The target is the cell division ATPase FtsA from Priestia: MKFKRPRVKIKVMGAELTPHYRISVKVPVTIQENLKEISQTEIKHIVAAQVQKQIKRTFQKGLDLHTDVLNLSEKAYRFDRYHWTIQELNELTSDSIDSIKVKVTLVNTSAYK

The starting design is an 85-residue minibinder: GSFEFDPEFDKNGNLYLLTVTIPLFKDKDKDKIYGVTTTWPFPKKDDDDDDDDDLYKKLLFNMPKGAKPNPDFLFALALNYAAYQ

Structure prediction before any mutation:
Amino acid sequence: MKFKRPRVKIKVMGAELTPHYRISVKVPVTIQENLKEISQTEIKHIVAAQVQKQIKRTFQKGLDLHTDVLNLSEKAYRFDRYHWTIQELNELTSDSIDSIKVKVTLVNTSAYK
Amino acid sequence: GSFEFDPEFDKNGNLYLLTVTIPLFKDKDKDKIYGVTTTWPFPKKDDDDDDDDDLYKKLLFNMPKGAKPNPDFLFALALNYAAYQ
């Protein structure tokens, strides 16, 4: 198993007037034994959707508090500090995230033996 | 159901581990929640002079000013650390 801990990648998209981002998350999860009536494929889809929703909620809560909780603007600055002005780098809205892609992997497969 | 966040701290009060429980459904006959868990590690400070101090400062610096602790804040810290790796 190559994914023992979660991994997050944030890609800066340079084609827009303000920074945009794509977020990719790889999440290893452990299944509770009481979930035997749900297929592994369905579990992965439900969990991926729930993680995506939670990341959006977390980002939005930061926006409501005027805070870049995911530190996205630093990533845009490190990508190309001359690509945007300081004011453009600090523009952050719910539209700034182009996509959140979540890949779920199941660990502790002995729960299905 | 909503995500459950169980933080674990070391002797010095540093966040060391965040266990996230993602509920899938609730068995009302047994009053139990069925779900999955995922564990988000943070650096351990077992020795002096580790190089993770800048990471902690960066994570704490981006904390919402005046915000009260809530589950979304803990998850933001976990996402930031995982992205920094």

The site includes a target strand around V27 to I31, a helix running through I43 to L65, a loop carrying V69 and L70, and a patch around P6 and V8. The binder meets it with three strands, two helices and nearby loops. Every structure and outcome here is computed, and none comes from a binding measurement. Substitutions are always in the binder, and each candidate is compared with the parent, the best design so far.

Q: Binder L79 lies against target I55 and L70, and A82, also in the second helix, against target V8. What does L79->D + A82->V do?

A: This candidate is expected to be a much weaker binder and is dropped. No reliable bound arrangement emerges. Placing a charge among hydrophobic side chains is a likely cause, though the valine may contribute.

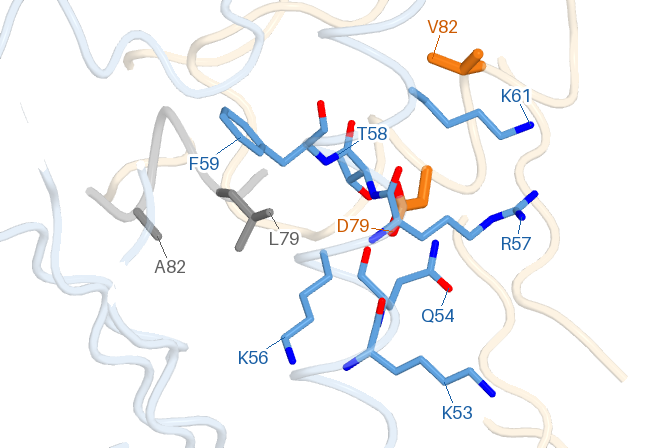
L79->D + A82->V laid onto the parent's pose near target Q54, R57 and T58, with old side chains gray, new ones orange and target residues blue. Throughout, dashed lines are the polar contacts of just the one model drawn; the text goes by what most predictions agree on, which may be fewer bonds.

Q: In the binder's strands, F5 touches target Q54, G35 makes a backbone hydrogen bond with target Q32, and V36 meets target V29, I31 and V47. How does F5->Y + G35->A + V36->L fare?

A: A much weaker binder is expected, so the parent stays. Y5 hydrogen-bonds to target Q54, but A35 now pairs with target T30, and L36 moves to target V27 and P28. The strand appears to slip along its partner, perhaps to accommodate the larger side chains.

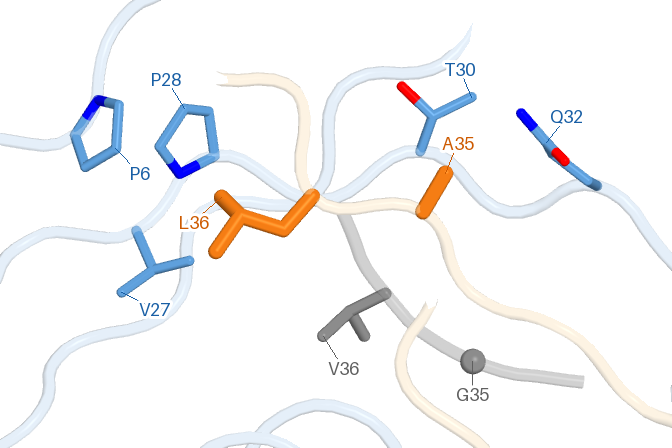
V36->L + G35->A near target V27, P28, T30 and Q32, with the parent laid onto the new pose.

Q: On the second strand, binder P23 has no lasting target contact, while F25 rests on target I38. What follows from P23->T + F25->A?

A: Predicted binding is about the same, and the parent is kept. Neither new residue holds a contact, and binder L24 loses target L35 and I43, suggesting that this edge of the interface contributes little.

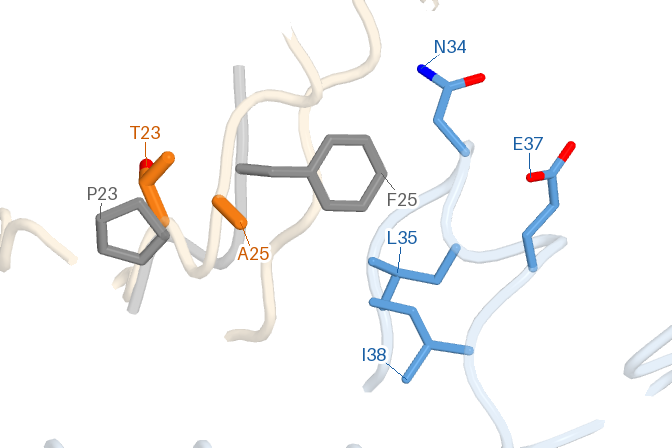
F25->A + P23->T near target L35, E37 and I38.

Q: Binder F3 covers target Q50, V51 and Q54, N62 hydrogen-bonds to target N71, and A83 touches target V8. What about F3->T + N62->A + A83->L?

A: The result is expected to be a much weaker binder and is set aside. It cannot be placed reliably on the target. Lost packing, a lost hydrogen bond and crowding at position 83 are all possible causes.

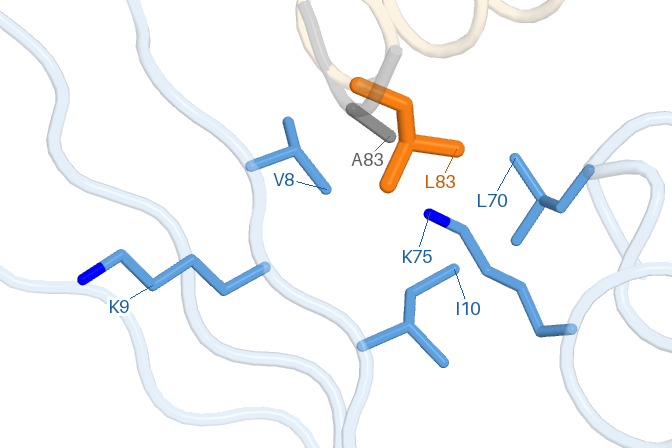
A83->L near target V8, I10, L70 and K75.

Q: Binder G35 pairs with the backbone of target Q32. K58, in the first helix, forms a salt bridge with target E74 and sits near target R78. What does G35->T + K58->L bring?

A: This candidate is expected to be a stronger binder and becomes the parent. L58 packs against target E74, T35 only grazes target Q32, and binder K32 gains a salt bridge with target E33. Relief of repulsion from target R78 may outweigh the lost lysine bridge, but neither substitution is tested alone.

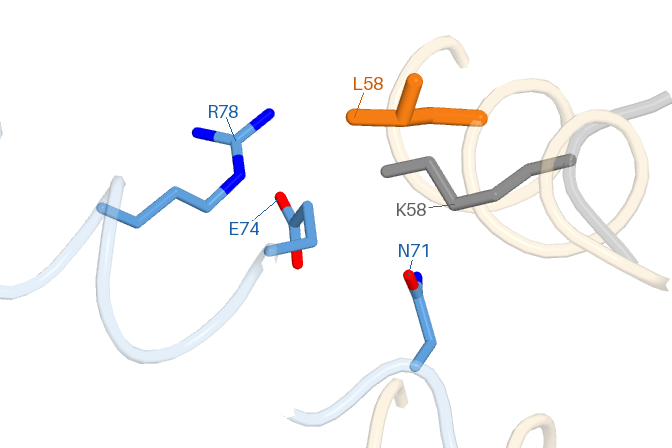
K58->L beside target N71, E74 and R78.

Q: Binder F3 lies on target Q50, V51 and Q54. Binder I22 also touches that Q50, and the backbone of P23 now hydrogen-bonds to it. How does F3->N + I22->Y + P23->T compare?

A: It is expected to be a weaker binder, and the parent stands. Y22 spreads over target V47, Q50 and V51, but N3 scarcely reaches the helix and T23 holds no contact. Losing a hydrophobic side chain at position 3 may cost more than the tyrosine adds.

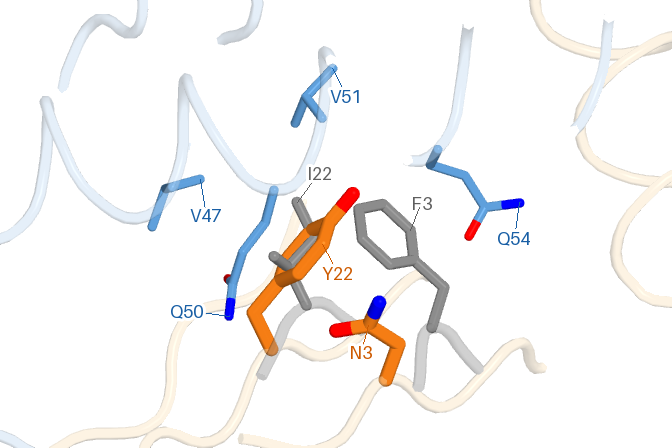
I22->Y + F3->N near target V47, Q50, V51 and Q54.

Q: Binder V36 contacts target V29, I31 and V47, whereas S2 and L59 have no regular partners. What happens with S2->E + V36->A + L59->A?

A: Little change in binding is expected, and the candidate is not adopted. A36 keeps only target V29, and E2 brushes target R57. Position 36 seems to tolerate a smaller side chain.

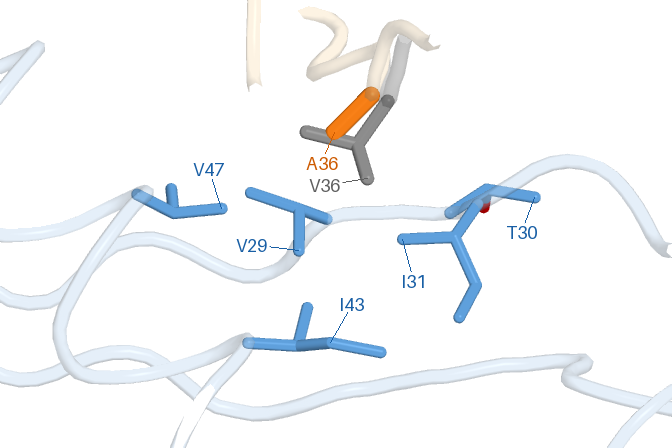
V36->A near target V29, I31 and V47.

Q: Binder F5 touches target Q54. In the second helix, F75 meets target Q54 and I55, and A76 meets target V69. Where does F5->E + F75->K + A76->V lead?

A: To what is expected to be a much weaker binder, which is discarded. It docks differently, with E5 and V76 lacking steady partners and K75 just reaching target T67. Exchanging two aromatic rings for charges probably removes packing that supports the original placement.

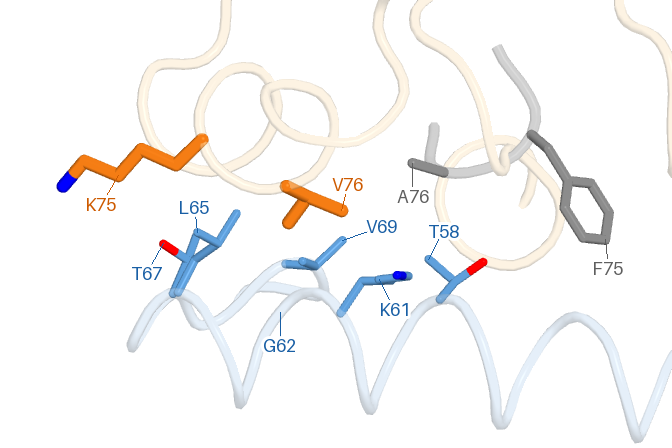
F75->K + A76->V near target L65, T67 and V69, with the parent laid onto the new pose.

Q: In the binder's loops, F3 contacts target Q50, V51 and Q54, while S2 and P69 make no lasting contact. What does S2->E + F3->I + P69->D do?

A: A stronger binder is expected, and all three substitutions carry forward. I3 keeps target Q50 and Q54, and binder M63 and P64 gain packing against target V69. Neither acid finds a steady partner. Isoleucine may let the binder settle better, but the contacts do not establish which change matters.

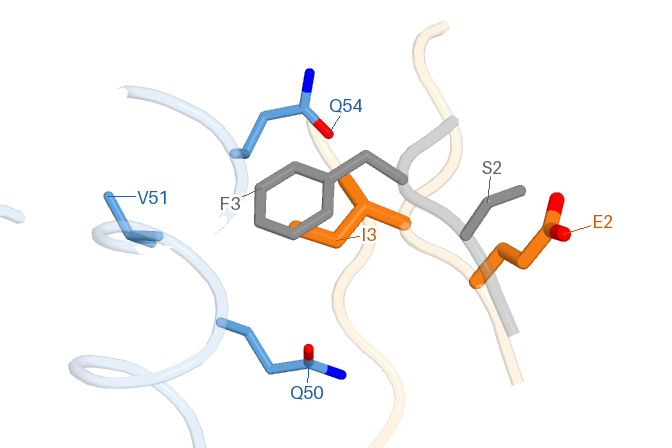
F3->I + S2->E with target Q50, V51 and Q54.

Q: Binder V36 now touches target V29 and I31, and E4 and D54 have no steady partners. What comes of E4->V + V36->A + D54->E?

A: The candidate is expected to bind about as well as the parent, which remains. A36 again retains target V29, while V4 and E54 stay unengaged. This supports the inference that valine's extra bulk is dispensable.

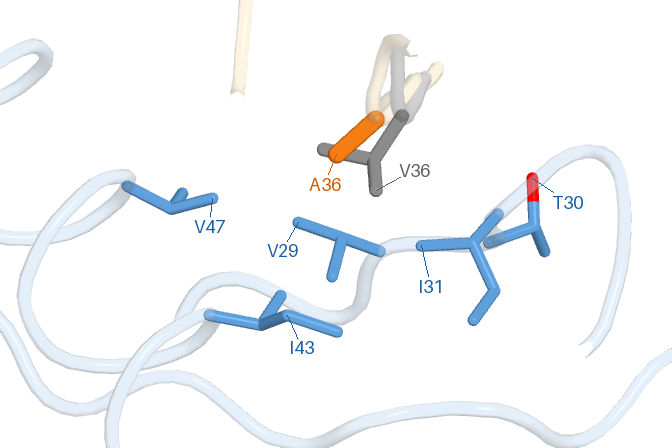
V36->A near target V29, T30 and I31.

Q: Along the second helix, binder F73 lies against target K61, G62, L65 and V69, F75 against target Q54 and I55, and L79 against target I55 and L70. How does F73->D + F75->L + L79->K fare?

A: It is expected to be a much weaker binder and goes no further. The binder shifts to another placement, where D73 and K79 hold no contacts and L75 skims target L65. Charges probably suit this largely hydrophobic surface poorly.

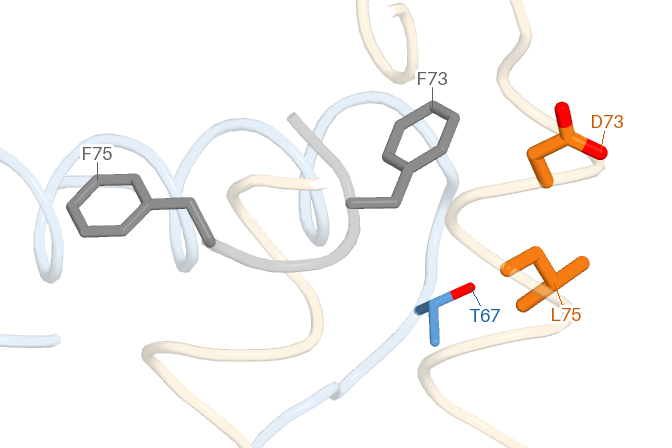
F73->D + F75->L near target T67, with the parent laid onto the new pose.

Q: Neither binder T21, in the second strand, nor F61, in the first helix, consistently touches the target. What about T21->I + F61->K?

A: Expected binding is essentially unchanged, so the parent stays. Neither replacement engages the target, which probably explains the tolerance.

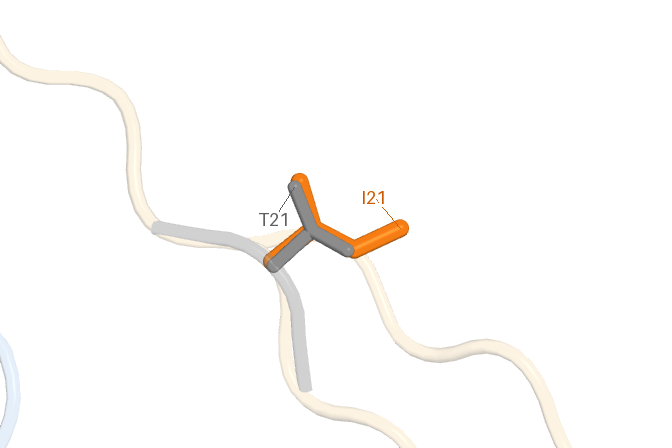
T21->I, with no target residue close enough to be drawn.

Q: Binder I3 rests on target Q50 and Q54, and F75 on target Q54 and I55. What is the effect of I3->H + F75->V?

A: A weaker binder is expected, and the parent is retained. H3 keeps the same partners, while V75 touches target Q54 and T58 but not I55. Valine may fill the space less well than the ring, although the more polar histidine could share the cost.

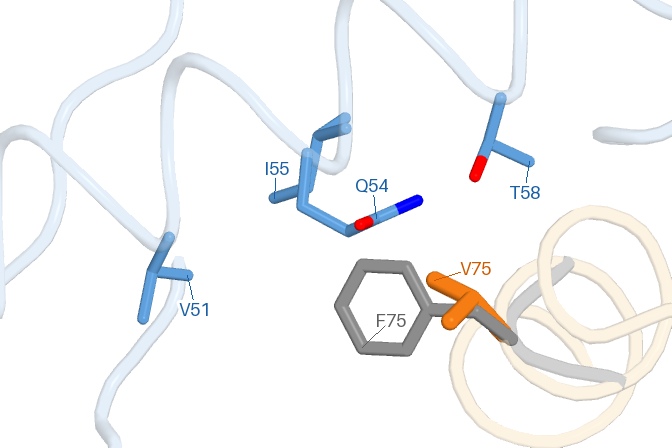
F75->V near target V51, Q54, I55 and T58.

Q: Binder T38 touches target V27 and V29 and hydrogen-bonds to the backbone of target P28. Binder P64 meets target L65, T67 and V69, and A76 also meets that V69. What does T38->L + P64->D + A76->I yield?

A: This one is expected to be a much weaker binder and is dropped. L38 keeps the packing but lacks the hydroxyl for the hydrogen bond, and D64 disengages. I76 reaches target I55, T58, V69 and L70, yet those contacts may reflect crowding or simply fail to repay the losses.

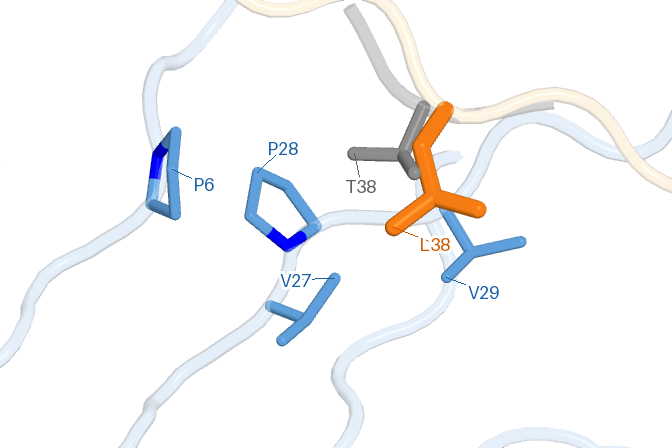
T38->L beside target P6, V27, P28 and V29.

Q: Binder T39 grazes target K4 and P6, F75 sits against target Q54 and I55, and A83 against target V8. How does T39->G + F75->T + A83->I compare?

A: The parent stays, as a much weaker binder is expected. T75 contacts target Q54, I55 and T58, with a hydrogen bond to the glutamine, and I83 adds target I10, so the new contacts explain little. Glycine may loosen the third strand, where binder K32 and Y34 both lose target E33. The missing ring and the bulk at position 83 could also matter.

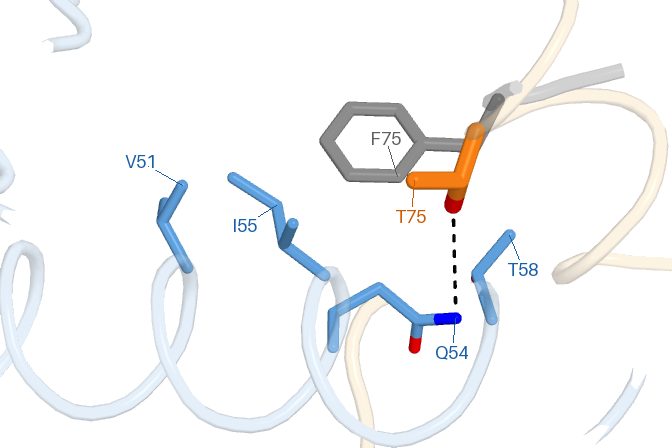
F75->T near target V51, Q54, I55 and T58.

Q: Binder I3 touches target Q50 and Q54, A76 touches target V69, and Y84 hydrogen-bonds to target N71, E74 and K75. What follows from I3->Q + A76->E + Y84->I?

A: The candidate is expected to be a weaker binder and is not kept. Q3 makes only glancing contact, E76 puts a charge against target V69, and I84 loses the tyrosine's hydrogen bonds. Any of these could contribute.

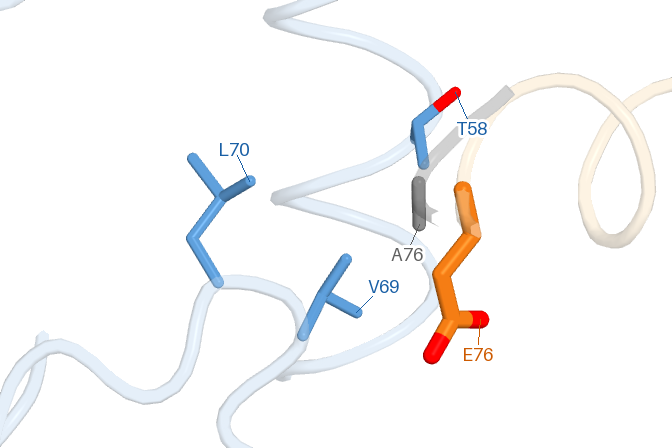
A76->E near target T58, V69 and L70.

Q: Binder F61 has no regular partner, and A83 lies against target V8. What does F61->K + A83->S do?

A: Binding is predicted to stay about level, and the parent is kept. S83 touches target V8 and I10 and hydrogen-bonds to target K75, while binder K61 stays unengaged. Serine seems small enough to fit, and its new bond may only repay the cost of shedding water.

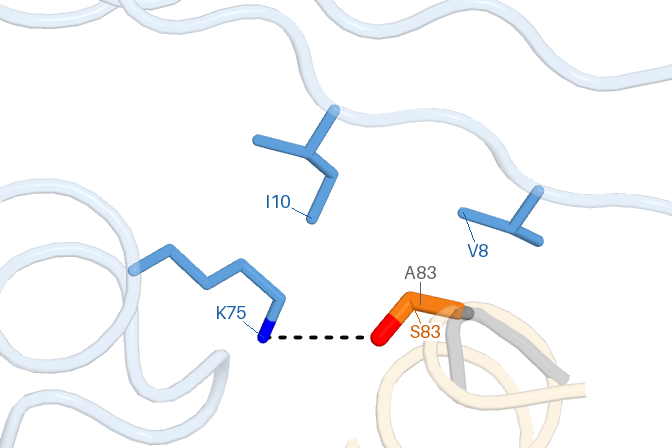
A83->S beside target V8, I10 and K75.

The best design overall carries S2->E + F3->I + G35->T + K58->L + P69->D. It is expected to be a much stronger binder than the start, and its interface is modelled with confidence.

Its sequence is: GEIEFDPEFDKNGNLYLLTVTIPLFKDKDKDKIYTVTTTWPFPKKDDDDDDDDDLYKLLLFNMPKGAKDNPDFLFALALNYAAYQ

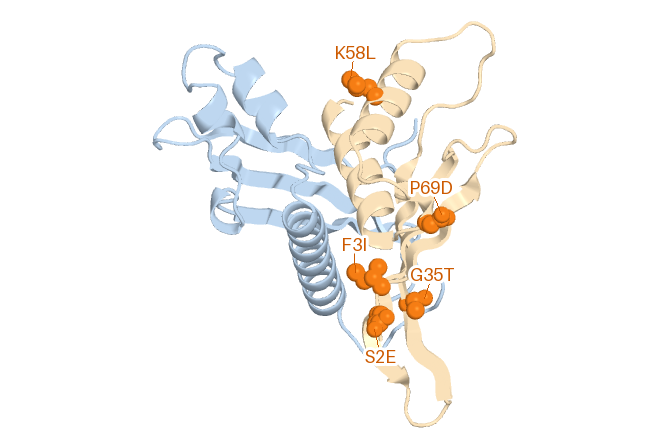
The whole final complex, with the target pale blue, the binder pale orange and side chains that differ from the start as orange spheres.

The predictions favor a binder whose second helix presents large hydrophobic side chains, F73, F75 and L79, to the target surface around I55, L65, V69 and L70. Beside them, they favor small residues at binder positions 76 and 83, with Y84 hydrogen-bonding to target N71, E74 and K75. Along target V27 to I31, the preferred third strand keeps the backbone pairing of binder T37, the hydroxyl of T38, and valine or alanine at position 36. Binder position 3 does best with a hydrophobic residue, and leucine at 58, tested together with threonine at 35, is favored over a lysine near target R78.

The predictions disfavor charges on the hydrophobic face of the second helix, loss of the ring at 75, polar residues at 3, and added bulk at 36, 76 or 83. Because every candidate combines substitutions, these preferences are inferences, best supported where the same pattern recurs.